Q: The target is 4'-phosphopantetheinyl transferase from Streptomyces, and the binder is a nanobody, numbered sequentially along its chain.

Target: MRPPRPGPPGPLPDPAAPGPTGTPAWPPGITGSITHCDGYRAAAVAHTADLPHLGIDAEPHAPLPPAVRDGITTPAERSHLQDLAATHPDVPWDRLLFSAKESVYKTCAPLAPRPLQFEDAEITFSPTARTFTAHLLLPWPAGVPAPVALGRWHTSHGILLTAAALPRPA

Starting binder: QVQLVESGGGLVQAGGSLRLSCAASGSTSSVDIMGWYRQAPGKERELVAAIRLDYGLAYYADSVKGRFTISRDNAKNTVYLQMNSLKPEDTAVYYCAAGEWGFEFDYWGQGTQVTVSS

Co-folded model of the target and the binder:
Amino acid sequence: MRPPRPGPPGPLPDPAAPGPTGTPAWPPGITGSITHCDGYRAAAVAHTADLPHLGIDAEPHAPLPPAVRDGITTPAERSHLQDLAATHPDVPWDRLLFSAKESVYKTCAPLAPRPLQFEDAEITFSPTARTFTAHLLLPWPAGVPAPVALGRWHTSHGILLTAAALPRPA
Amino acid sequence: QVQLVESGGGLVQAGGSLRLSCAASGSTSSVDIMGWYRQAPGKERELVAAIRLDYGLAYYADSVKGRFTISRDNAKNTVYLQMNSLKPEDTAVYYCAAGEWGFEFDYWGQGTQVTVSS
């Protein structure tokens, strides 16, 4: 049985107090992520034992400003987006890629050895499965393989939504 | 409404450094992203750097990577742009910008001039 899709935004729970890094401080045993965009708010939570690293992002269903697109994509991603736009032109793939990177970096921000940049991940979408993978290009600690983040995406009436999880290293 | 106040611009020799500051005030609780644009005479404005206030994800234009660093102090509602190894082509008016969601900047400062002499 699959869980129900997230519904329209309701009142978000009161945010946890910010932690020392400025990110939300969730209760013990809870992993969570929050997001908002034009008229939409969402939160996701999970037991840390089940899903230790979670990120979500919501964006408007609209393309990125043209001046920004090249600065957040790798050459391989630009080629991938061109292919996707040719076969699925109703999805703003550049905005979705931005959203996917936001979700991915929320999963790995607590682990990152330095402030994150958009080129630190390379996203590959499946348009039919509505999934994506992200190869993390950060220099990870010795003896830890560079993780591959796994994600899902969704479009609904003017909103793009992405969710990502990072497999537990231990 | 969000109000943005820049400081730290000025004249510097090539190879030098400047630090820009942008303090946000007003209805800042919904601000998601802050950043810096620049506009040289006769050119389109360009996004230089941006940072997510919650998680610290940073964007840099290719022309400034490795030289500029954006950072945040959320307690002061302030972002900083540390500009090192400045070049004459960095000469521009630098505008602070803020938005409620990614790369959609609704609020703008008045700008501060940075001039890099060779």

A: All structures and outcomes here come from computed predictions of the interface, not from measurements.

Q: Rate W101K, in the binder's CDR3, as a change to its binding.

A: Neutral, by the prediction. The tryptophan lies against the target's C37, D38 and P60. Lysine instead forms salt bridges with the target's D57 and E59 and hydrogen bonds to the backbone of its H36 and A58. Polar contacts with this acidic patch seem to be a fair trade for ring packing. W101 stays.

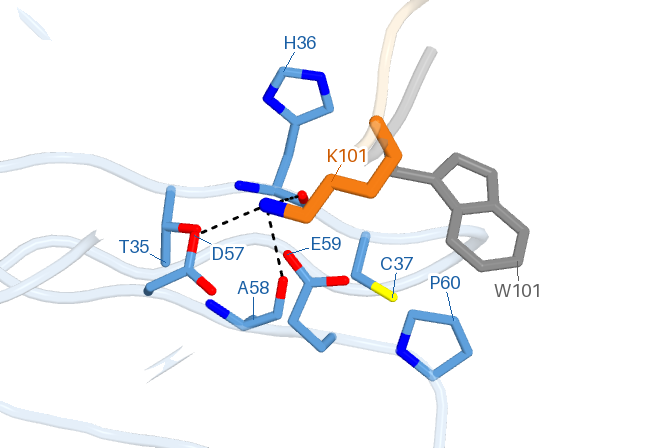
W101K near the target's H36, D57 and E59, with the old side chain gray, the new one orange and target residues blue. Dashes in these pictures mark polar contacts in a single prediction; some don't hold up in repeat predictions, and the text doesn't count them.

Q: Would you expect G102S, next along the loop, to help the binder engage the target?

A: No, predicted engagement seems unaffected. The glycine's backbone hydrogen bond to the target's R95 goes, and serine only grazes that residue and the target's E59. The binder's W101 also loses its packing, while its Y55 reaches the target's A109. The contacts don't show why these losses cost so little. Glycine stays.

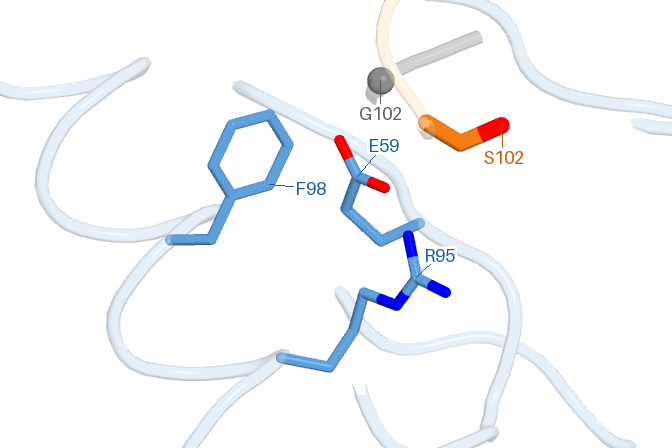
G102S beside the target's E59, R95 and F98.

Q: With D54E and Y59F in CDR2, plus G102L and E104Y in CDR3, does the binder hold more tightly or more loosely than the best design so far?

A: More loosely, in the model. There is new packing: the binder's E54 meets the target's T23, its F59 adds the target's V68 and F118, and its L102 meets the target's F98 and F118. But both links to the target's R95 vanish, the backbone hydrogen bond from G102 and the salt bridge from E104, and the binder's Y104 finds no lasting partner. That may outweigh the packing, though no swap is isolated. None is kept.

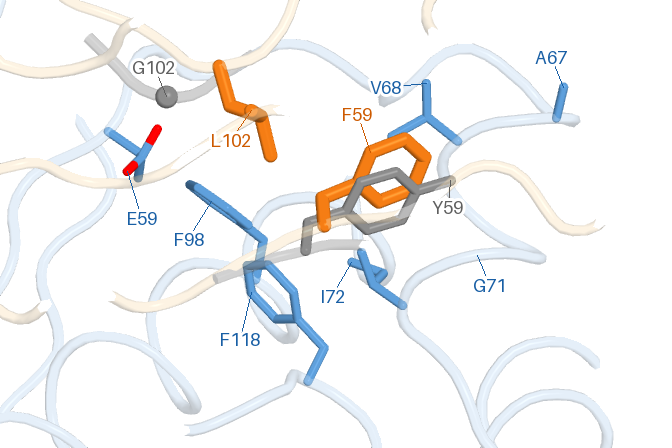
Y59F and G102L among the target's V68, G71, I72, F98 and F118.

Q: Rate the CDR3 pair E100Y and F103K.

A: Very harmful, most likely, and the model cannot place the binder reliably. Its E100 only skims the target's H36, but its F103 sits among the target's V68, F98 and F118. Putting a charge into that greasy cluster is a plausible cause, although the pair changes together. Both are dropped.

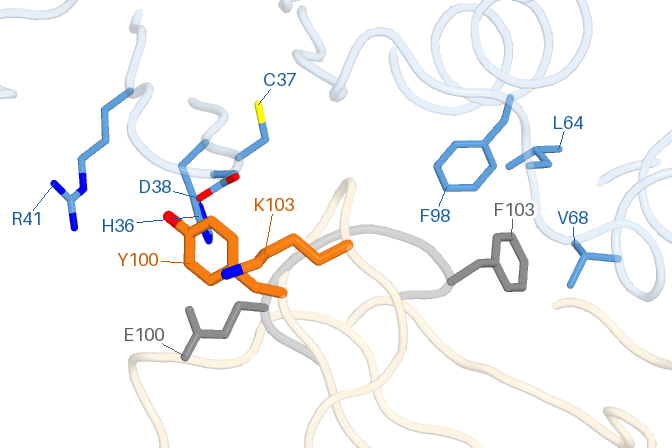
F103K and E100Y laid onto the earlier design's pose, near the target's H36, D38, V68 and F98.

Q: Would you expect R52Y with L57I, both in CDR2, to help?

A: No, they should hinder engagement severely, and no dependable pose emerges. The binder's R52 forms a salt bridge with the target's E102, and its L57 nestles against the target's Y105, L116, Q117 and F118. Tyrosine brings a rigid, uncharged ring, and isoleucine branches closer to the backbone. Either might fit badly, so the starting design remains the best so far.

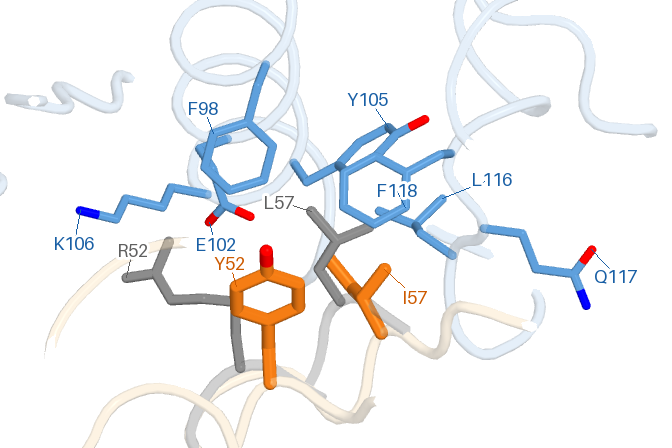
L57I and R52Y with the target's E102, Y105, L116 and F118.

Q: Does F103N alone make binding tighter or looser?

A: Far looser, the prediction says, again without a trustworthy pose. This time the effect belongs to one position. Asparagine is small and polar, and presumably cannot replace a phenyl ring against the target's V68, F98 and F118. Together with the lysine variant, this suggests that the site needs hydrophobic bulk. F103 stays.

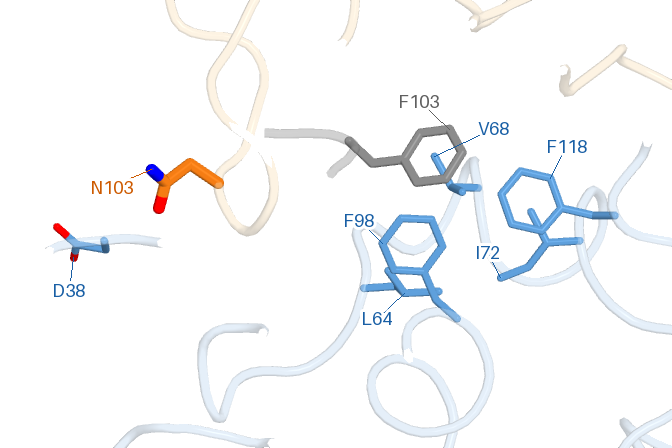
F103N laid onto the earlier design's pose, among the target's V68, I72, F98 and F118.

Q: Rate D32N in CDR1 together with G56L, L57P and G102D.

A: Harmful, most likely. The binder's N32 gains a hydrogen bond to the target's H36, its L56 leans on the target's E102, and its P57 keeps all of leucine's partners. Its D102 preserves the backbone bond to the target's R95, but brings negative charge close to the target's E59 and E102. Repulsion is a reasonable suspect, though proline could also strain CDR2. The set is discarded.

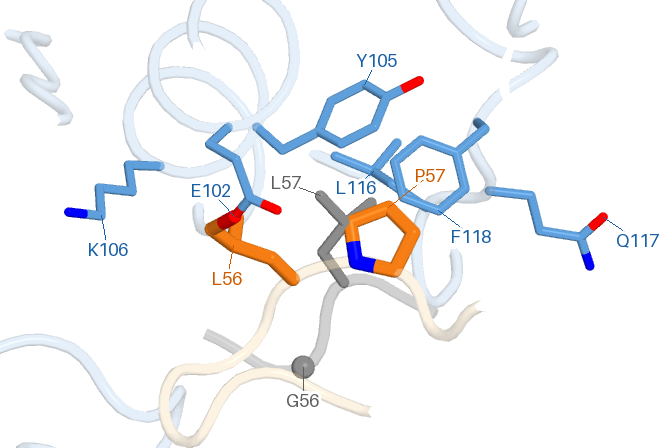
L57P and G56L beside the target's E102, Y105, L116 and F118.

Q: Would you expect R52P, Y55P, G56Q and L57F to help engagement?

A: No, they should hinder it greatly, and the binder's placement becomes uncertain. These swaps replace the CDR2 side chains touching the target's E102, K106 and the patch around Y105. Two prolines and the loss of a glycine also restrict the backbone, so the loop may change shape. The causes can't be separated, and nothing carries forward.

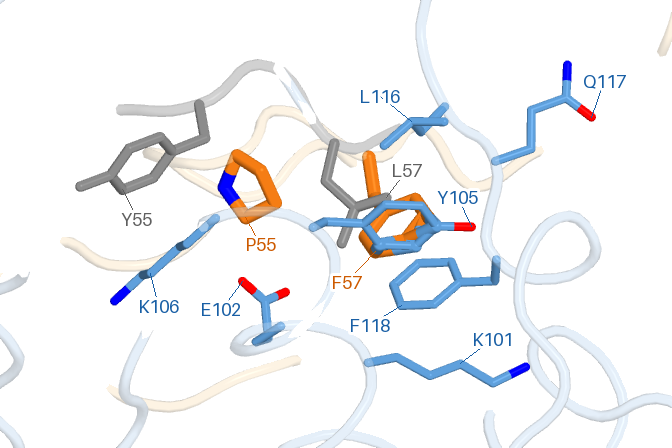
L57F and Y55P near the target's Y105, K106, L116 and F118.

Q: With D32K, D54E, A58K and E100R, is binding tighter or looser than for the best design so far?

A: Tighter, as modelled. The binder's D54 only brushes the target's G22 and T23, whereas the longer E54 forms a salt bridge with the target's K106, despite lying near the target's acidic E102. The binder's K32 now rests on the target's H36, while its K58 makes little contact and its R100 none that lasts. The bridge is an appealing explanation, but D54E does not form it in the earlier combination, so context seems to matter. All four swaps carry forward.

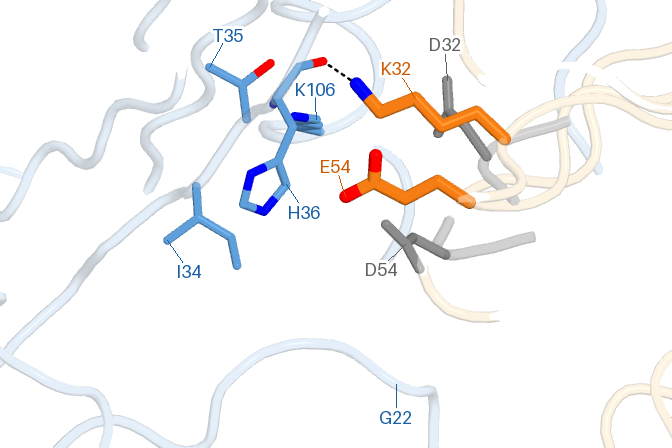
D54E and D32K with the target's G22, H36 and K106.

Q: Rate Y55I, in CDR2 of this new design.

A: Beneficial, most likely. Tyrosine lies against the target's K106 and A109, while isoleucine contacts its Y105 and K106. The binder's neighbouring E54 also no longer sits close to the target's E102. A compact hydrophobic side chain may suit that helix better and let the loop ease the repulsion. Y55I joins the best design so far.

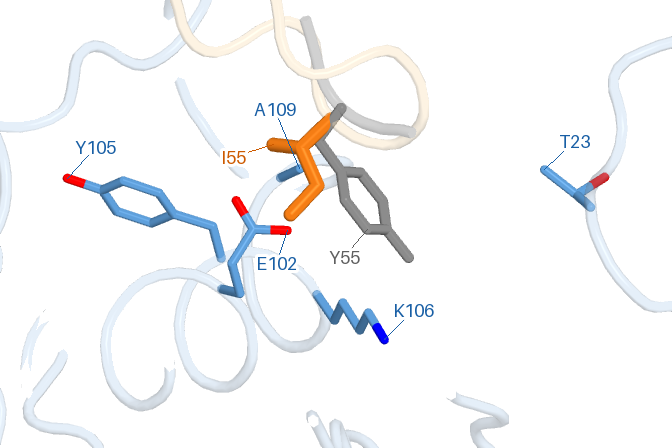
Y55I against the target's Y105, K106 and A109.

Q: Would you expect L53V with E54R to help?

A: No, they should hinder engagement badly. Neither leucine nor valine at binder position 53 touches the target consistently. At 54, arginine gives up the salt bridge to the target's K106 and finds nothing in its place. A positive side chain is a poor partner for lysine, which probably contributes, though valine could alter the loop as well. Neither is kept.

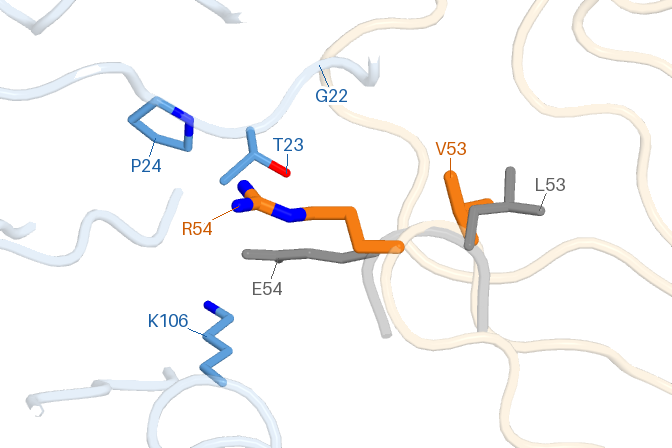
E54R and L53V near the target's T23 and K106.

Q: Do K58I and E104D together tighten or loosen binding?

A: They loosen it greatly, according to the model. The binder's I58 gains a backbone-to-backbone hydrogen bond with the target's L116, and its D104 still pairs with the target's R95. The binder's Y59 does slip off the target's V68, but the contacts don't account for so large a drop. K58 and E104 stay.

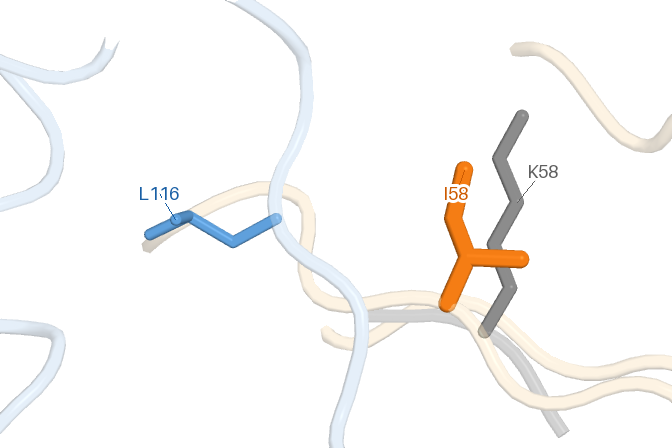
K58I beside the target's L116.

Q: Rate S30P, in CDR1, combined with Y59K.

A: Strongly harmful, most likely. The binder's Y59 covers the target's A67, V68 and G71 and hydrogen bonds to the backbone of A67. Lysine merely grazes the target's G71, and the binder shifts its pose. Position 30 is marginal with either residue, so losing the ring against that helix is the likelier cause, even though the binder's R100 gains a salt bridge with the target's D38. Both swaps are dropped.

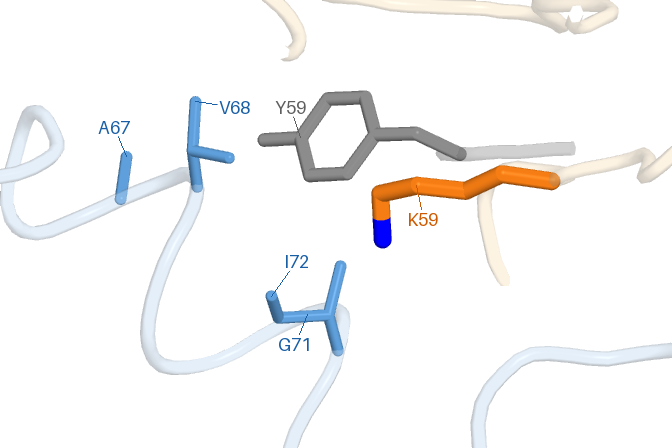
Y59K next to the target's A67, V68, G71 and I72.

Q: Would you expect E54D to help engagement?

A: No, it should hinder it greatly. Aspartate has the same charge but is one carbon shorter, and the salt bridge to the target's K106 dwindles to a faint touch. The binder's R52 also leaves the target's F98, and its Y59 leaves the target's V68. This single swap suggests that, in this design, reach matters as well as charge. E54 stays.

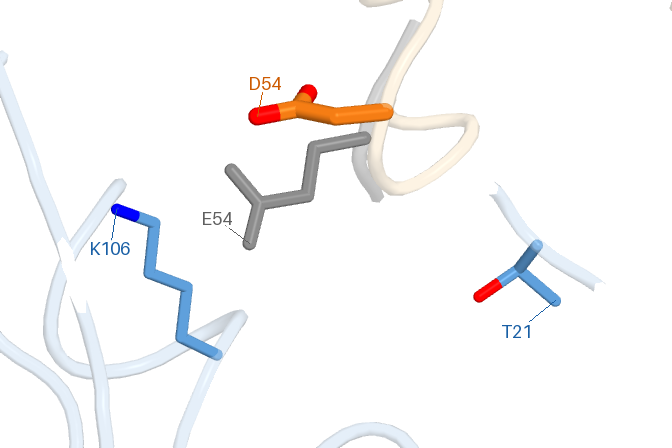
E54D with the target's T21 and K106.

Q: Does the variant with R52K and W101G bind more tightly or more loosely?

A: More loosely, by the prediction. The binder's K52 touches the target's F98 and E102, but without arginine's salt bridge. Glycine at 101 abandons the target's C37, D38 and P60, and the binder's F103 loses the target's F118. Unlike the earlier lysine at 101, glycine offers nothing in exchange for the ring, which may explain the decline, though neither swap is tested alone. Both are set aside.

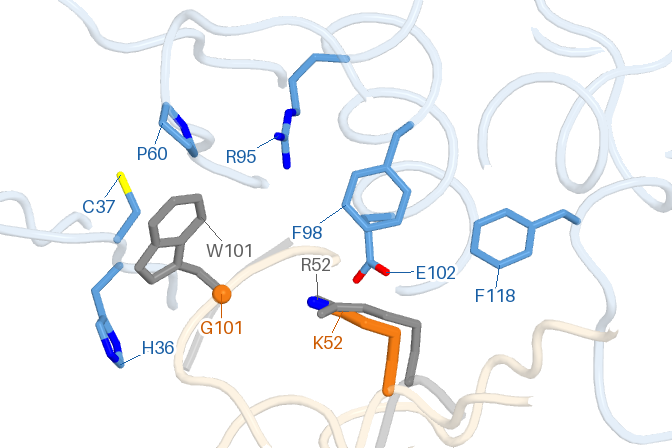
R52K and W101G near the target's C37, P60, F98 and E102.

Q: Rate K32S with R52T.

A: Beneficial, most likely. The binder's S32 lets go of the target's H36, and its T52 keeps contact with the target's F98 while giving up the bridge to E102. Elsewhere, the binder's R100 pairs with the target's D38, its G102 backbone bonds to the target's E59, and its E54 packs against the target's K106. Smaller side chains may let the loops settle closer, though the credit can't be divided. Both swaps carry forward.

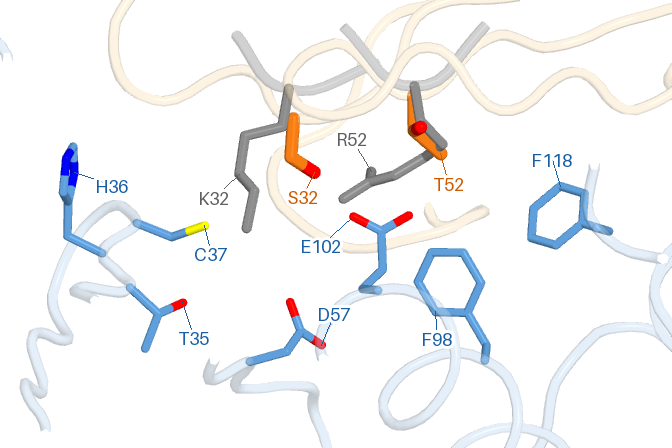
R52T and K32S near the target's H36, F98 and E102.

Q: Which design is best overall?

A: That one, carrying D32S, R52T, D54E, Y55I, A58K and E100R. It is predicted to bind far better than the start, with a confidently modelled interface.

Final binder: QVQLVESGGGLVQAGGSLRLSCAASGSTSSVSIMGWYRQAPGKERELVAAITLEIGLKYYADSVKGRFTISRDNAKNTVYLQMNSLKPEDTAVYYCAAGRWGFEFDYWGQGTQVTVSS

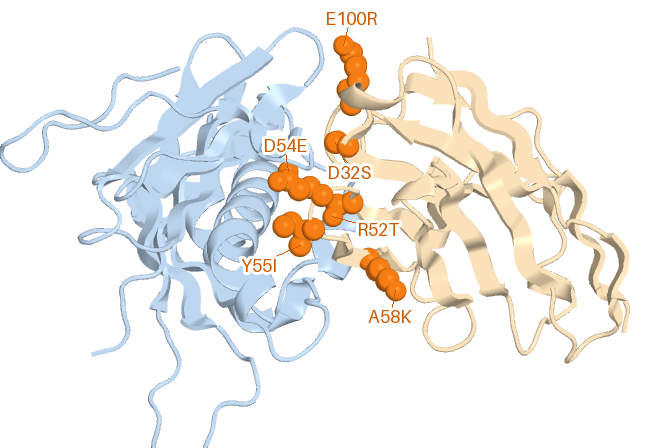
The final complex, with the target pale blue, the binder pale orange and side chains that differ from the start as orange spheres.

Q: What does this target want from a binder?

A: The predictions favor a hydrophobic centre ringed by matched charges. The clearest requirements are phenylalanine at binder position 103, among the target's L64, V68, I72, F98 and F118, and glutamate at 54, long enough to reach the target's K106. Isoleucine at 55 is preferred over tyrosine against the target's Y105 and K106. The binder's L57, on the target's Y105 and L116 to F118, and its Y59, on the target's V68 and G71, look worth keeping, though they change only in combinations.

In CDR3, the favored design pairs R100 with the target's D38 and E104 with the target's R95, while G102 offers backbone hydrogen bonds. Position 101 accepts tryptophan or, in the starting design, lysine. Threonine serves at 52, so a salt bridge to the target's E102 appears dispensable.

The predictions disfavor a polar residue at binder position 103 and a shorter acid at 54. With less certainty, they also argue against a positive charge at 54 or 59, an acid at 102, glycine at 101 and prolines in CDR2.